# Nanobody design against a bacterial universal stress protein

The target was a bacterial member of the universal stress protein family.

Target sequence: MFERILYPTDFSDVSKKAMGYVKQLKDAGAKEVTVLHVIDERSLTGSVHEVFIDFMAVENELRKIADEECGKLVAQFLEKGLNAKFRIEKGIPFLEILKVSKEEKSSIIVIGSHGKSNIEEMLLGSVSEAVIRKADQPVLVVKR

Starting nanobody, numbered sequentially along the chain: EVQLVESGGGLVQAGGSLRLSCVASGITLSGRLVAWYRQPPGNERDWVATIIREKTYYADSVKGRFTVSRDNAKNTLYLQMNSLEPEDTATYYCWDQDEDIWGQGTLVTVSS

Co-folded model of the target and the binder:
């Protein structure tokens, strides 16, 4: 059954489209949603010439933004009577998605086909492709 | 050390009321996502209510009967339970999302 949902999001339009399908899973027996946002650690170790940038401060700002956005998403699930919580992780997106799915004992992962940086002509984003290939549980892919 | 301590549980007759408290130490509850859960005897833990900032949310089974609130000055989360039914019998836990920490629980028994 689809009782425990993992909903990874990069806050893109595709991931927001996926939220609509997550809400409908309440009618199919869903009891809990974990909203997951991964801060891509590769964006925090960018240029050597930008070594004067305080990456701790950048990470802190990204966490504040993610906290606000995840809270808004969680509130929408809670408003529909579907229990929800969020997690903000730092790392390689597909690896963190797989890790959190195990920790939360997710029965299904609901993910958009593309992320923010994917071009229009792509059939499937690299994060989504990796999750589909390596996840042990059902993956619901919501297309652009 | 982060701790959550529930209190206020007890024996109450059906139709009665009870107010649970969850006092936090080591963290400030203000603005955080904090929730009440309950575990009926021999059953799994169920979601009861969540508060985020000033907004509250409820499971369908308790809507209209239970009210969650937060007193930031006392760093305390409350659950006001009215019109209690025997099905509300459970150990009640508070939970903080950010620390992923639970209290020890407080037992509520509703007799018919």
């Amino acid at each position: 059954m689809f009782e425990r949902i993992l909903y990874p999001t990069d806050f893109s339009d595709v991931s927001k489209k996926a939220m609509g399908y997550v809400k409908q899973l309440k009618d199919a027996g869903a009891k809990e949603v974990t909203v997951l946002h991964v801060i891509d650690e590769r964006s925090l170790t960018g240029s050597v010439h930008e070594v004067f940038i305080d990456f701790m401060a950048v990470e802190n700002e990204l966490r504040k933004i993610a906290d606000e956005e995840c809270g808004k998403l969680v509130a929408q699930f809670l408003e529909k009577g579907l229990n929800a919580k969020f997690r903000i992780e730092k790392g390689i997106p597909f690896l963190e998605i797989l890790k959190v799915s195990k920790e939360e004992k997710s029965s299904i992962i609901v993910i958009g086909s593309h992320g923010k940086s994917n071009i229009e002509e792509m059939l499937l984003g690299s994060v989504s492709e990796a999750v589909i290939r390596k996840a042990d549980q059902p993956v619901l892919v919501v297309k652009r | 050390e982060v701790q959550l301590v529930e209190s206020g549980g007890g024996l109450v007759q059906a139709g009665g009321s009870l107010r649970l408290s969850c006092v936090a130490s080591g963290i400030t509850l203000s603005g955080r996502l904090v929730a009440w859960y309950r575990q009926p005897p021999g059953n799994e833990r169920d979601w009861v209510a969540t508060i985020i900032r000033e907004k509250t949310y409820y499971a369908d089974s308790v809507k209209g009967r239970f009210t969650v609130s937060r007193d930031n000055a006392k760093n305390t989360l409350y659950l006001q339970m009215n019109s209690l039914e025997p099905e509300d019998t459970a150990t009640y836990y508070c939970w903080d999302q950010d620390e992923d920490i639970w209290g020890q629980g407080t037992l509520v028994t509703v007799s018919s």

All structures and effects on binding were computed, and none was measured.

## Step 1: Y57L

Y57L made predicted affinity much lower. In the starting design, this CDR2 tyrosine lay against A75, L78 and E79 on a target helix. With leucine there, the model could not place the nanobody reliably, which suggested that hydrophobicity alone was no replacement for the broad, flat ring. The starting sequence remained the working design.

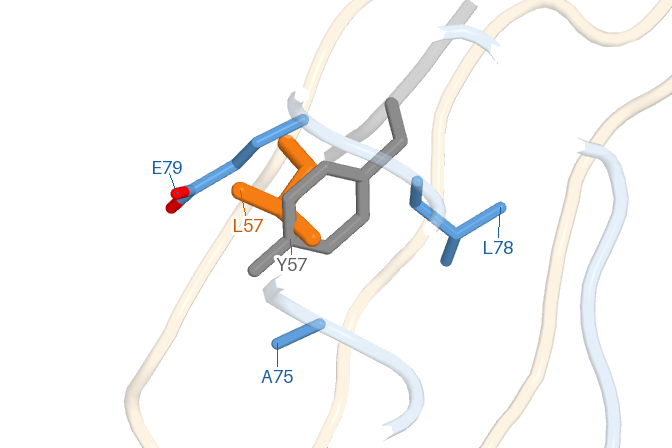
Y57L is shown with the old side chain in gray, the new one in orange and target residues A75, L78 and E79 in blue. Here and below, any dashes link polar atoms that lie close in one sampled model; a bond that most other predictions lack is treated as absent in the text.

## Step 2: Y57Q

With Y57Q, the predicted loss was large. Glutamine has length and can form hydrogen bonds, but its flexible side chain probably could not cover target A75, L78 and E79 as the ring had. No dependable complex emerged, and the tyrosine stayed.

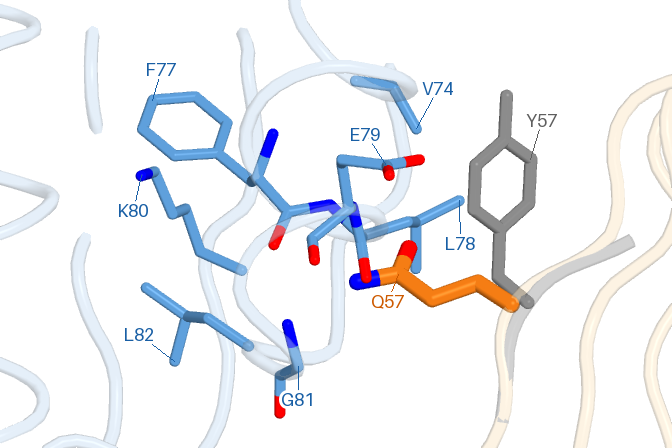
Y57Q is overlaid on the earlier pose, near target residues including V74, L78 and E79.

## Step 3: Y57T

Y57T was predicted to impair binding severely and was dropped. The binding geometry became uncertain, leaving no new contacts to inspect. Threonine retains a hydroxyl but holds it close to the backbone, so it presumably fell short of the helical surface that tyrosine had reached.

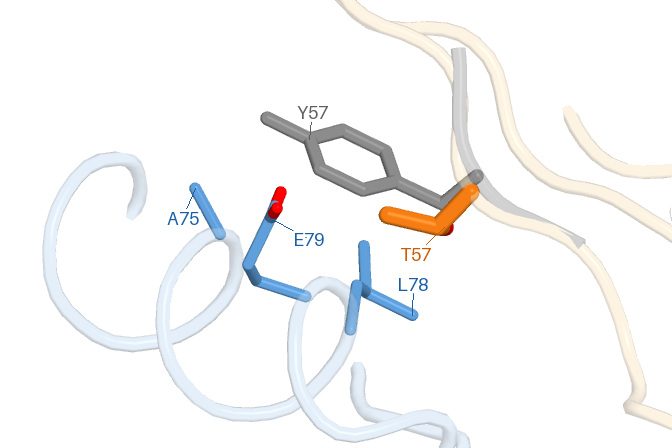
Y57T is superimposed on the earlier pose beside target A75, L78 and E79.

## Step 4: T50D

After T50D, predicted affinity decreased sharply. The CDR2 threonine had rested against target L78, whereas the variant found no convincing position on the target. A likely reason was the cost of stripping water from a carboxylate next to a leucine, which offers it no polar partner. The substitution was discarded.

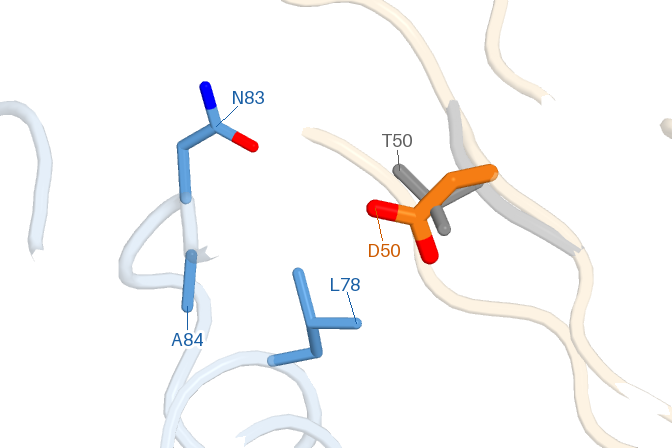
T50D is placed on the earlier pose with target L78, N83 and A84.

## Step 5: Q97R

Q97R left the nanobody far less likely to bind, by the model. In CDR3, Q97 had lain against K85 and F86 on a target strand and hydrogen-bonded to the F86 backbone. Arginine gave no trustworthy arrangement. It may have been too long to preserve that bond, and it would have brought positive charge near target K85. The working design was unchanged.

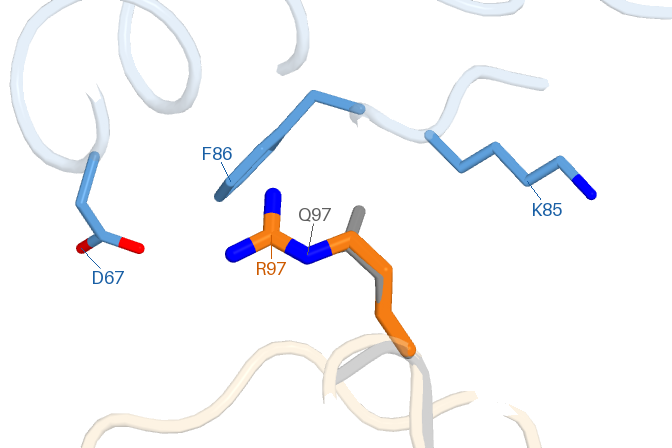
Q97R is overlaid on the earlier pose among target D67, K85 and F86.

## Step 6: T50Y

T50Y produced a large predicted loss and was set aside. The model no longer settled on a binding mode. Although an aromatic ring can pack well against leucine, the space that threonine occupied beside target L78 was probably too tight for one.

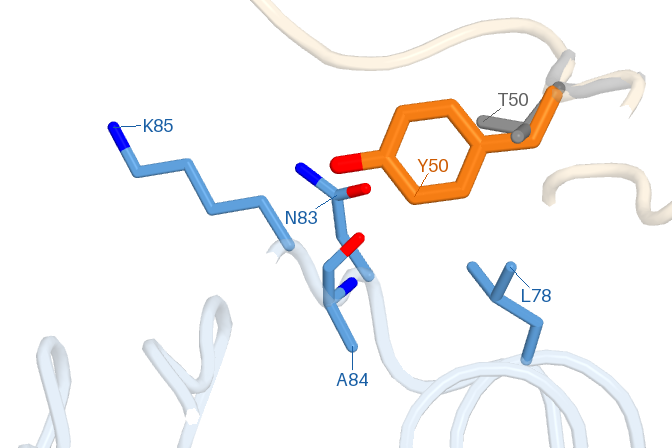
T50Y is mapped onto the earlier pose near target L78, N83, A84 and K85.

## Step 7: Y58E

With Y58E, predicted affinity was higher. This CDR2 tyrosine had only grazed target G81, and the glutamate made no persistent contact with the target, so direct contacts did not explain the gain. An indirect effect on how neighbouring binder residues sat was possible. Y58E was carried into the working design.

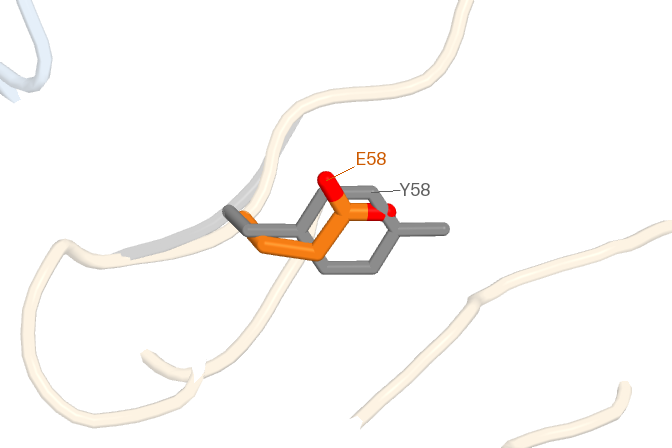
Y58E is shown with no target residue close enough to be drawn.

## Step 8: L33V+Q97T

Together, L33V+Q97T lowered predicted affinity greatly. Binder L33, in CDR1, had lightly brushed target V74, A84 and K85, while Q97 had supplied the hydrogen bond to the target F86 backbone. The variant could not be positioned with any certainty. Both new side chains are shorter and branch near the backbone, so lost reach was plausible, but the effect could not be assigned to either. Neither was kept.

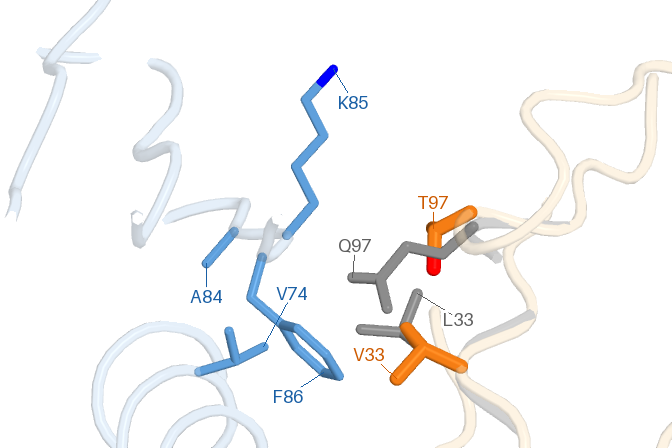
L33V+Q97T is overlaid on the earlier pose with target V74, A84, K85 and F86.

## Step 9: I52T

I52T was predicted to impair binding strongly. The CDR2 isoleucine had made only glancing contact with target G71 and F86. In a shifted pose, threonine hydrogen-bonded to target D67 and lay against F86, and binder L33, W47 and E54 gained packing with target F86, A75 and K64, respectively.

However, framework residues Y37 and W47 lost their hydrogen bonds to target N83, and W47 also lost its packing there. The new contacts apparently did not repay the weakened hold on N83, and isoleucine was retained.

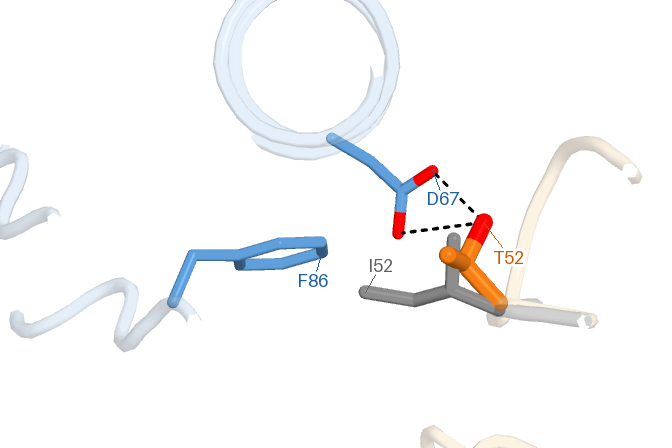
I52T is shown near target D67 and F86, with the old binder superimposed on the new pose.

## Step 10: Y57P+W95T

For Y57P+W95T, predicted affinity was far lower. The pair removed the binder's tyrosine from target A75, L78 and E79 and its CDR3 tryptophan from target K85, and no credible complex remained. Loss of either ring could have mattered, as could proline's constraint on the backbone, but this step did not separate them. Both substitutions were rejected.

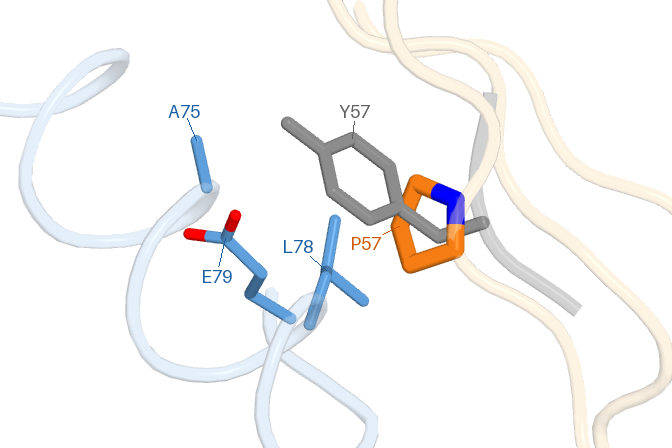
Y57P is placed on the earlier pose beside target A75, L78 and E79.

## Step 11: T50A+Q97N

T50A+Q97N brought a predicted gain. Alanine only skimmed target L78, where threonine had packed. Asparagine kept glutamine's packing against target F86 and the hydrogen bond to its backbone, but gave up the contact with K85.

The pose shifted as well. Binder L33 came to rest on target F86, Y37 traded its hydrogen bond to target N83 for packing, and the backbone of binder R45 bonded to N83. Binder W47 lost a hydrogen bond to N83, and Y57 moved off target L78. The smaller side chains may have let the nanobody settle differently while an amide still met the strand, though neither could be credited alone. Both joined Y58E in the working design.

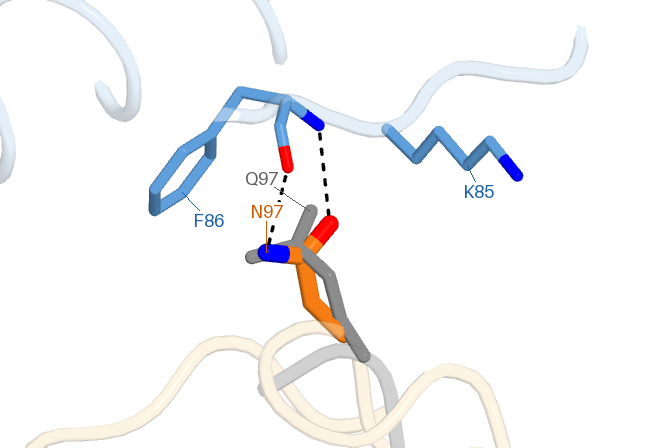
Q97N is shown beside target K85 and F86.

## Step 12: D98A

Following D98A, predicted affinity decreased. The CDR3 aspartate had sat near target D67, an apparently unfavourable pairing of like charges, and alanine made no lasting target contact. The pose moved: binder Y37 returned from packing to hydrogen bonding with target N83, Y57 regained target L78, and D60 formed a salt bridge with target K26. Meanwhile, binder D46 and the R45 backbone lost their hydrogen bonds to N83. That rearrangement may have outweighed any relief of repulsion, and D98 stayed.

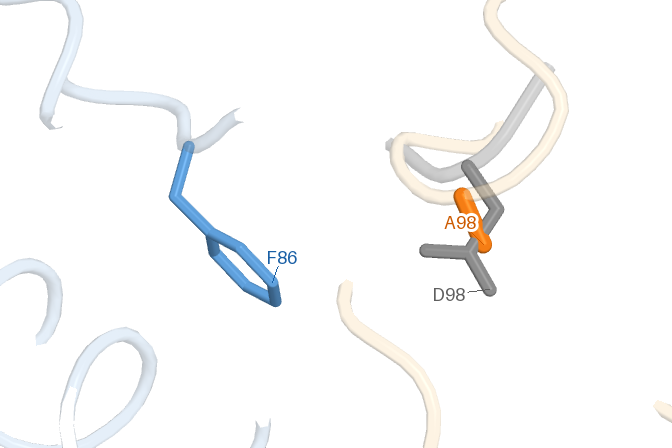
D98A is shown with target F86.

## Step 13: E58Y

The reversion E58Y caused a large predicted loss. Neither side chain engaged the target consistently, yet target N83 lost its packing with binder Y37 and its hydrogen bonds to binder D46 and the R45 backbone. Position 58 therefore seemed to influence how the framework sat on the target, by a route the contacts did not reveal. The working design kept glutamate.

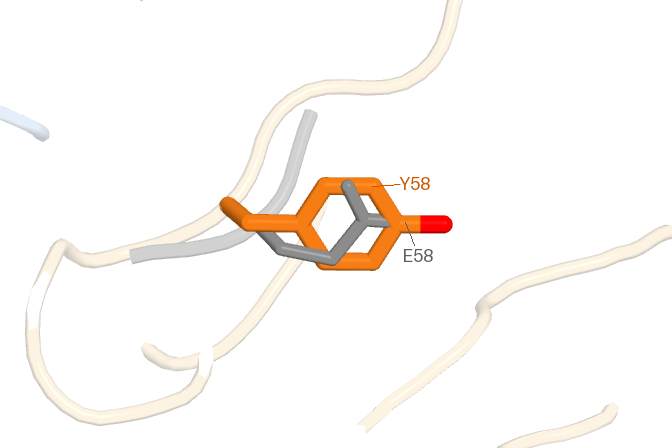
E58Y is shown with the old binder overlaid on the new pose and no target residue near enough to draw.

## Step 14: W95L

W95L made binding much less likely, by the model. The binder's tryptophan had lain against target K85, and leucine yielded no well-defined complex. An indole offers a wide face to lysine's aliphatic chain and can attract its positive charge, a combination that leucine probably could not reproduce. Tryptophan was retained.

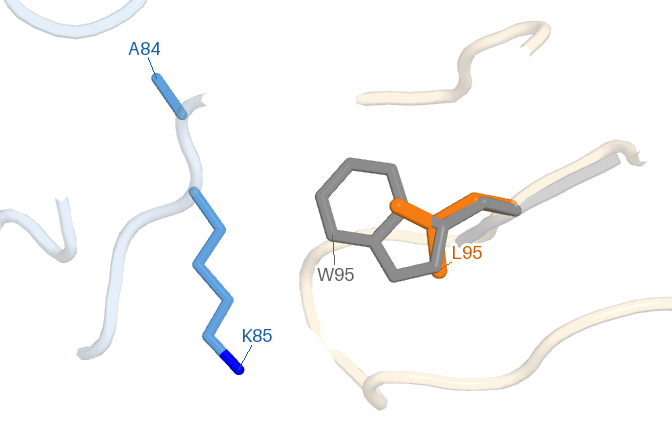
W95L is superimposed on the earlier pose next to target A84 and K85.

## Step 15: R53K

R53K left predicted affinity about the same. Arginine and lysine at this CDR2 position each formed a salt bridge with target D67, suggesting that either long, positively charged side chain could serve. With no clear advantage to lysine, the working design kept arginine.

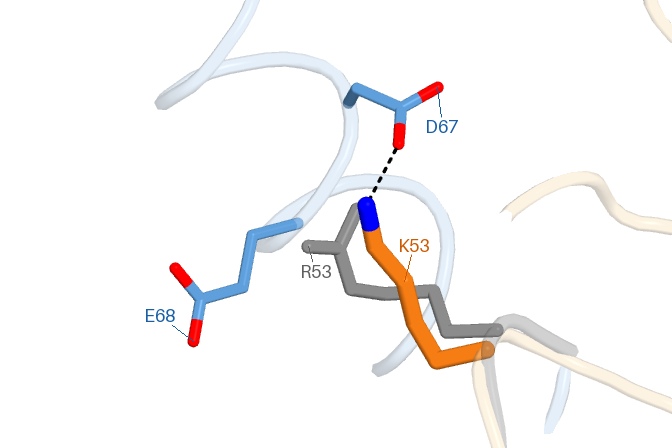
R53K is shown near target D67 and E68.

## Step 16: D100E

With D100E, predicted affinity decreased steeply. The CDR3 aspartate had formed a salt bridge with target K85 while lying near the like charge of E104. Glutamate instead packed and paired with target R87, close to another acid, E89. Binder Y57 regained target L78, but D46 and the backbones of R45 and W47 lost their hydrogen bonds to target N83. One extra methylene appeared to redirect the salt bridge at the framework's expense, and the substitution was not kept.

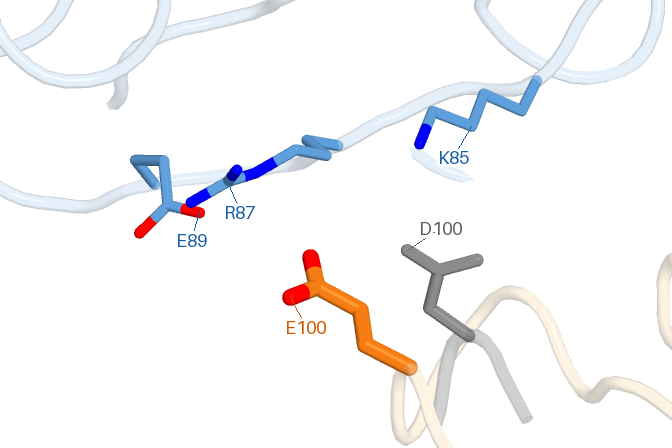
D100E is shown among target K85, R87 and E89.

## Step 17: Y57N

Y57N was predicted to impair binding greatly. Tyrosine had covered target A75 and E79, whereas asparagine hydrogen-bonded to the backbone of target F52 in a different pose altogether. As with the other replacements here, removing the ring seemed to undermine the original binding mode. The tyrosine was kept.

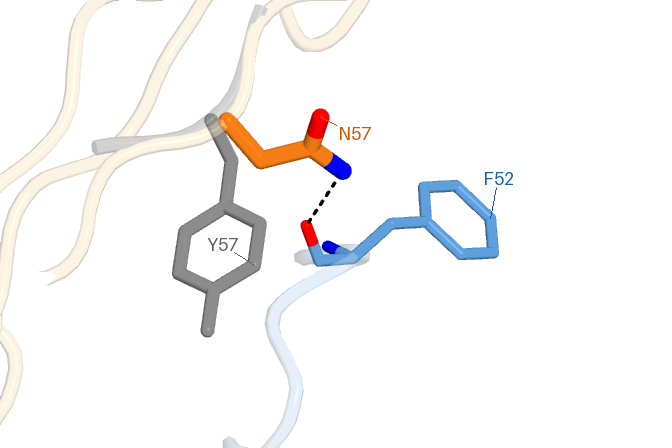
Y57N is shown with target F52, with the old binder laid over the new pose.

## The final design

The best design overall carried T50A+Y58E+Q97N. Its predicted affinity was much higher than that of the starting nanobody, and its interface was modelled with confidence.

Final sequence: EVQLVESGGGLVQAGGSLRLSCVASGITLSGRLVAWYRQPPGNERDWVAAIIREKTYEADSVKGRFTVSRDNAKNTLYLQMNSLEPEDTATYYCWDNDEDIWGQGTLVTVSS

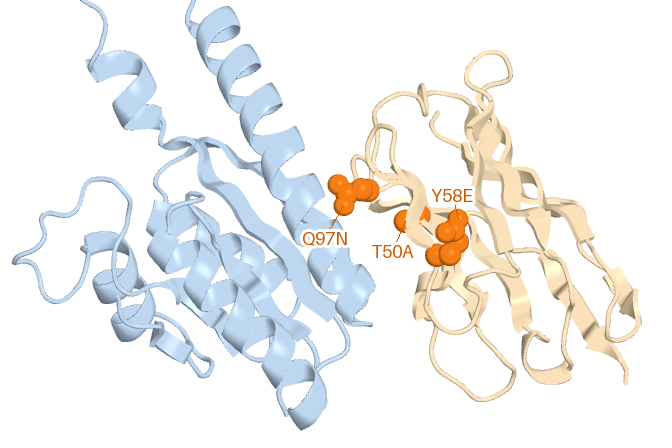
The whole final complex is shown with the target in pale blue, the binder in pale orange and the side chains that differ from the start as orange spheres.

## What this target wants from a binder

The predictions favoured a binder spanning the target helix from D67 to E79 and the strand from N83 to F86, with an aromatic side chain on each. Binder Y57 covered target A75 and E79, and binder W95 lay on target K85. Every replacement tried at either position gave a large predicted loss, although no other aromatic residue was tested. Binder L33 and I52 added hydrophobic packing around target V74, and polar threonine was a poor substitute at 52.

Near target L78, the model preferred a small, uncharged residue at binder position 50, disfavouring aspartate and tyrosine. At 97 it favoured an amide able to bond to the target F86 backbone, with A50 and N97 the best combination tried. Binder position 53 accepted arginine or lysine opposite target D67, whereas 100 did better with the short aspartate opposite K85. Glutamate was preferred over tyrosine at 58 despite lacking a stable contact of its own.

The predictions also favoured keeping framework residues Y37, R45, D46 and W47 gathered around target N83. Substitutions that loosened this arrangement lowered predicted affinity even when they added a hydrogen bond, conserved a charge or removed an apparent repulsion. The changes to avoid were those that removed the aromatic contacts, put bulk or charge at 50 or 97, or made a local improvement at the cost of the hold on N83.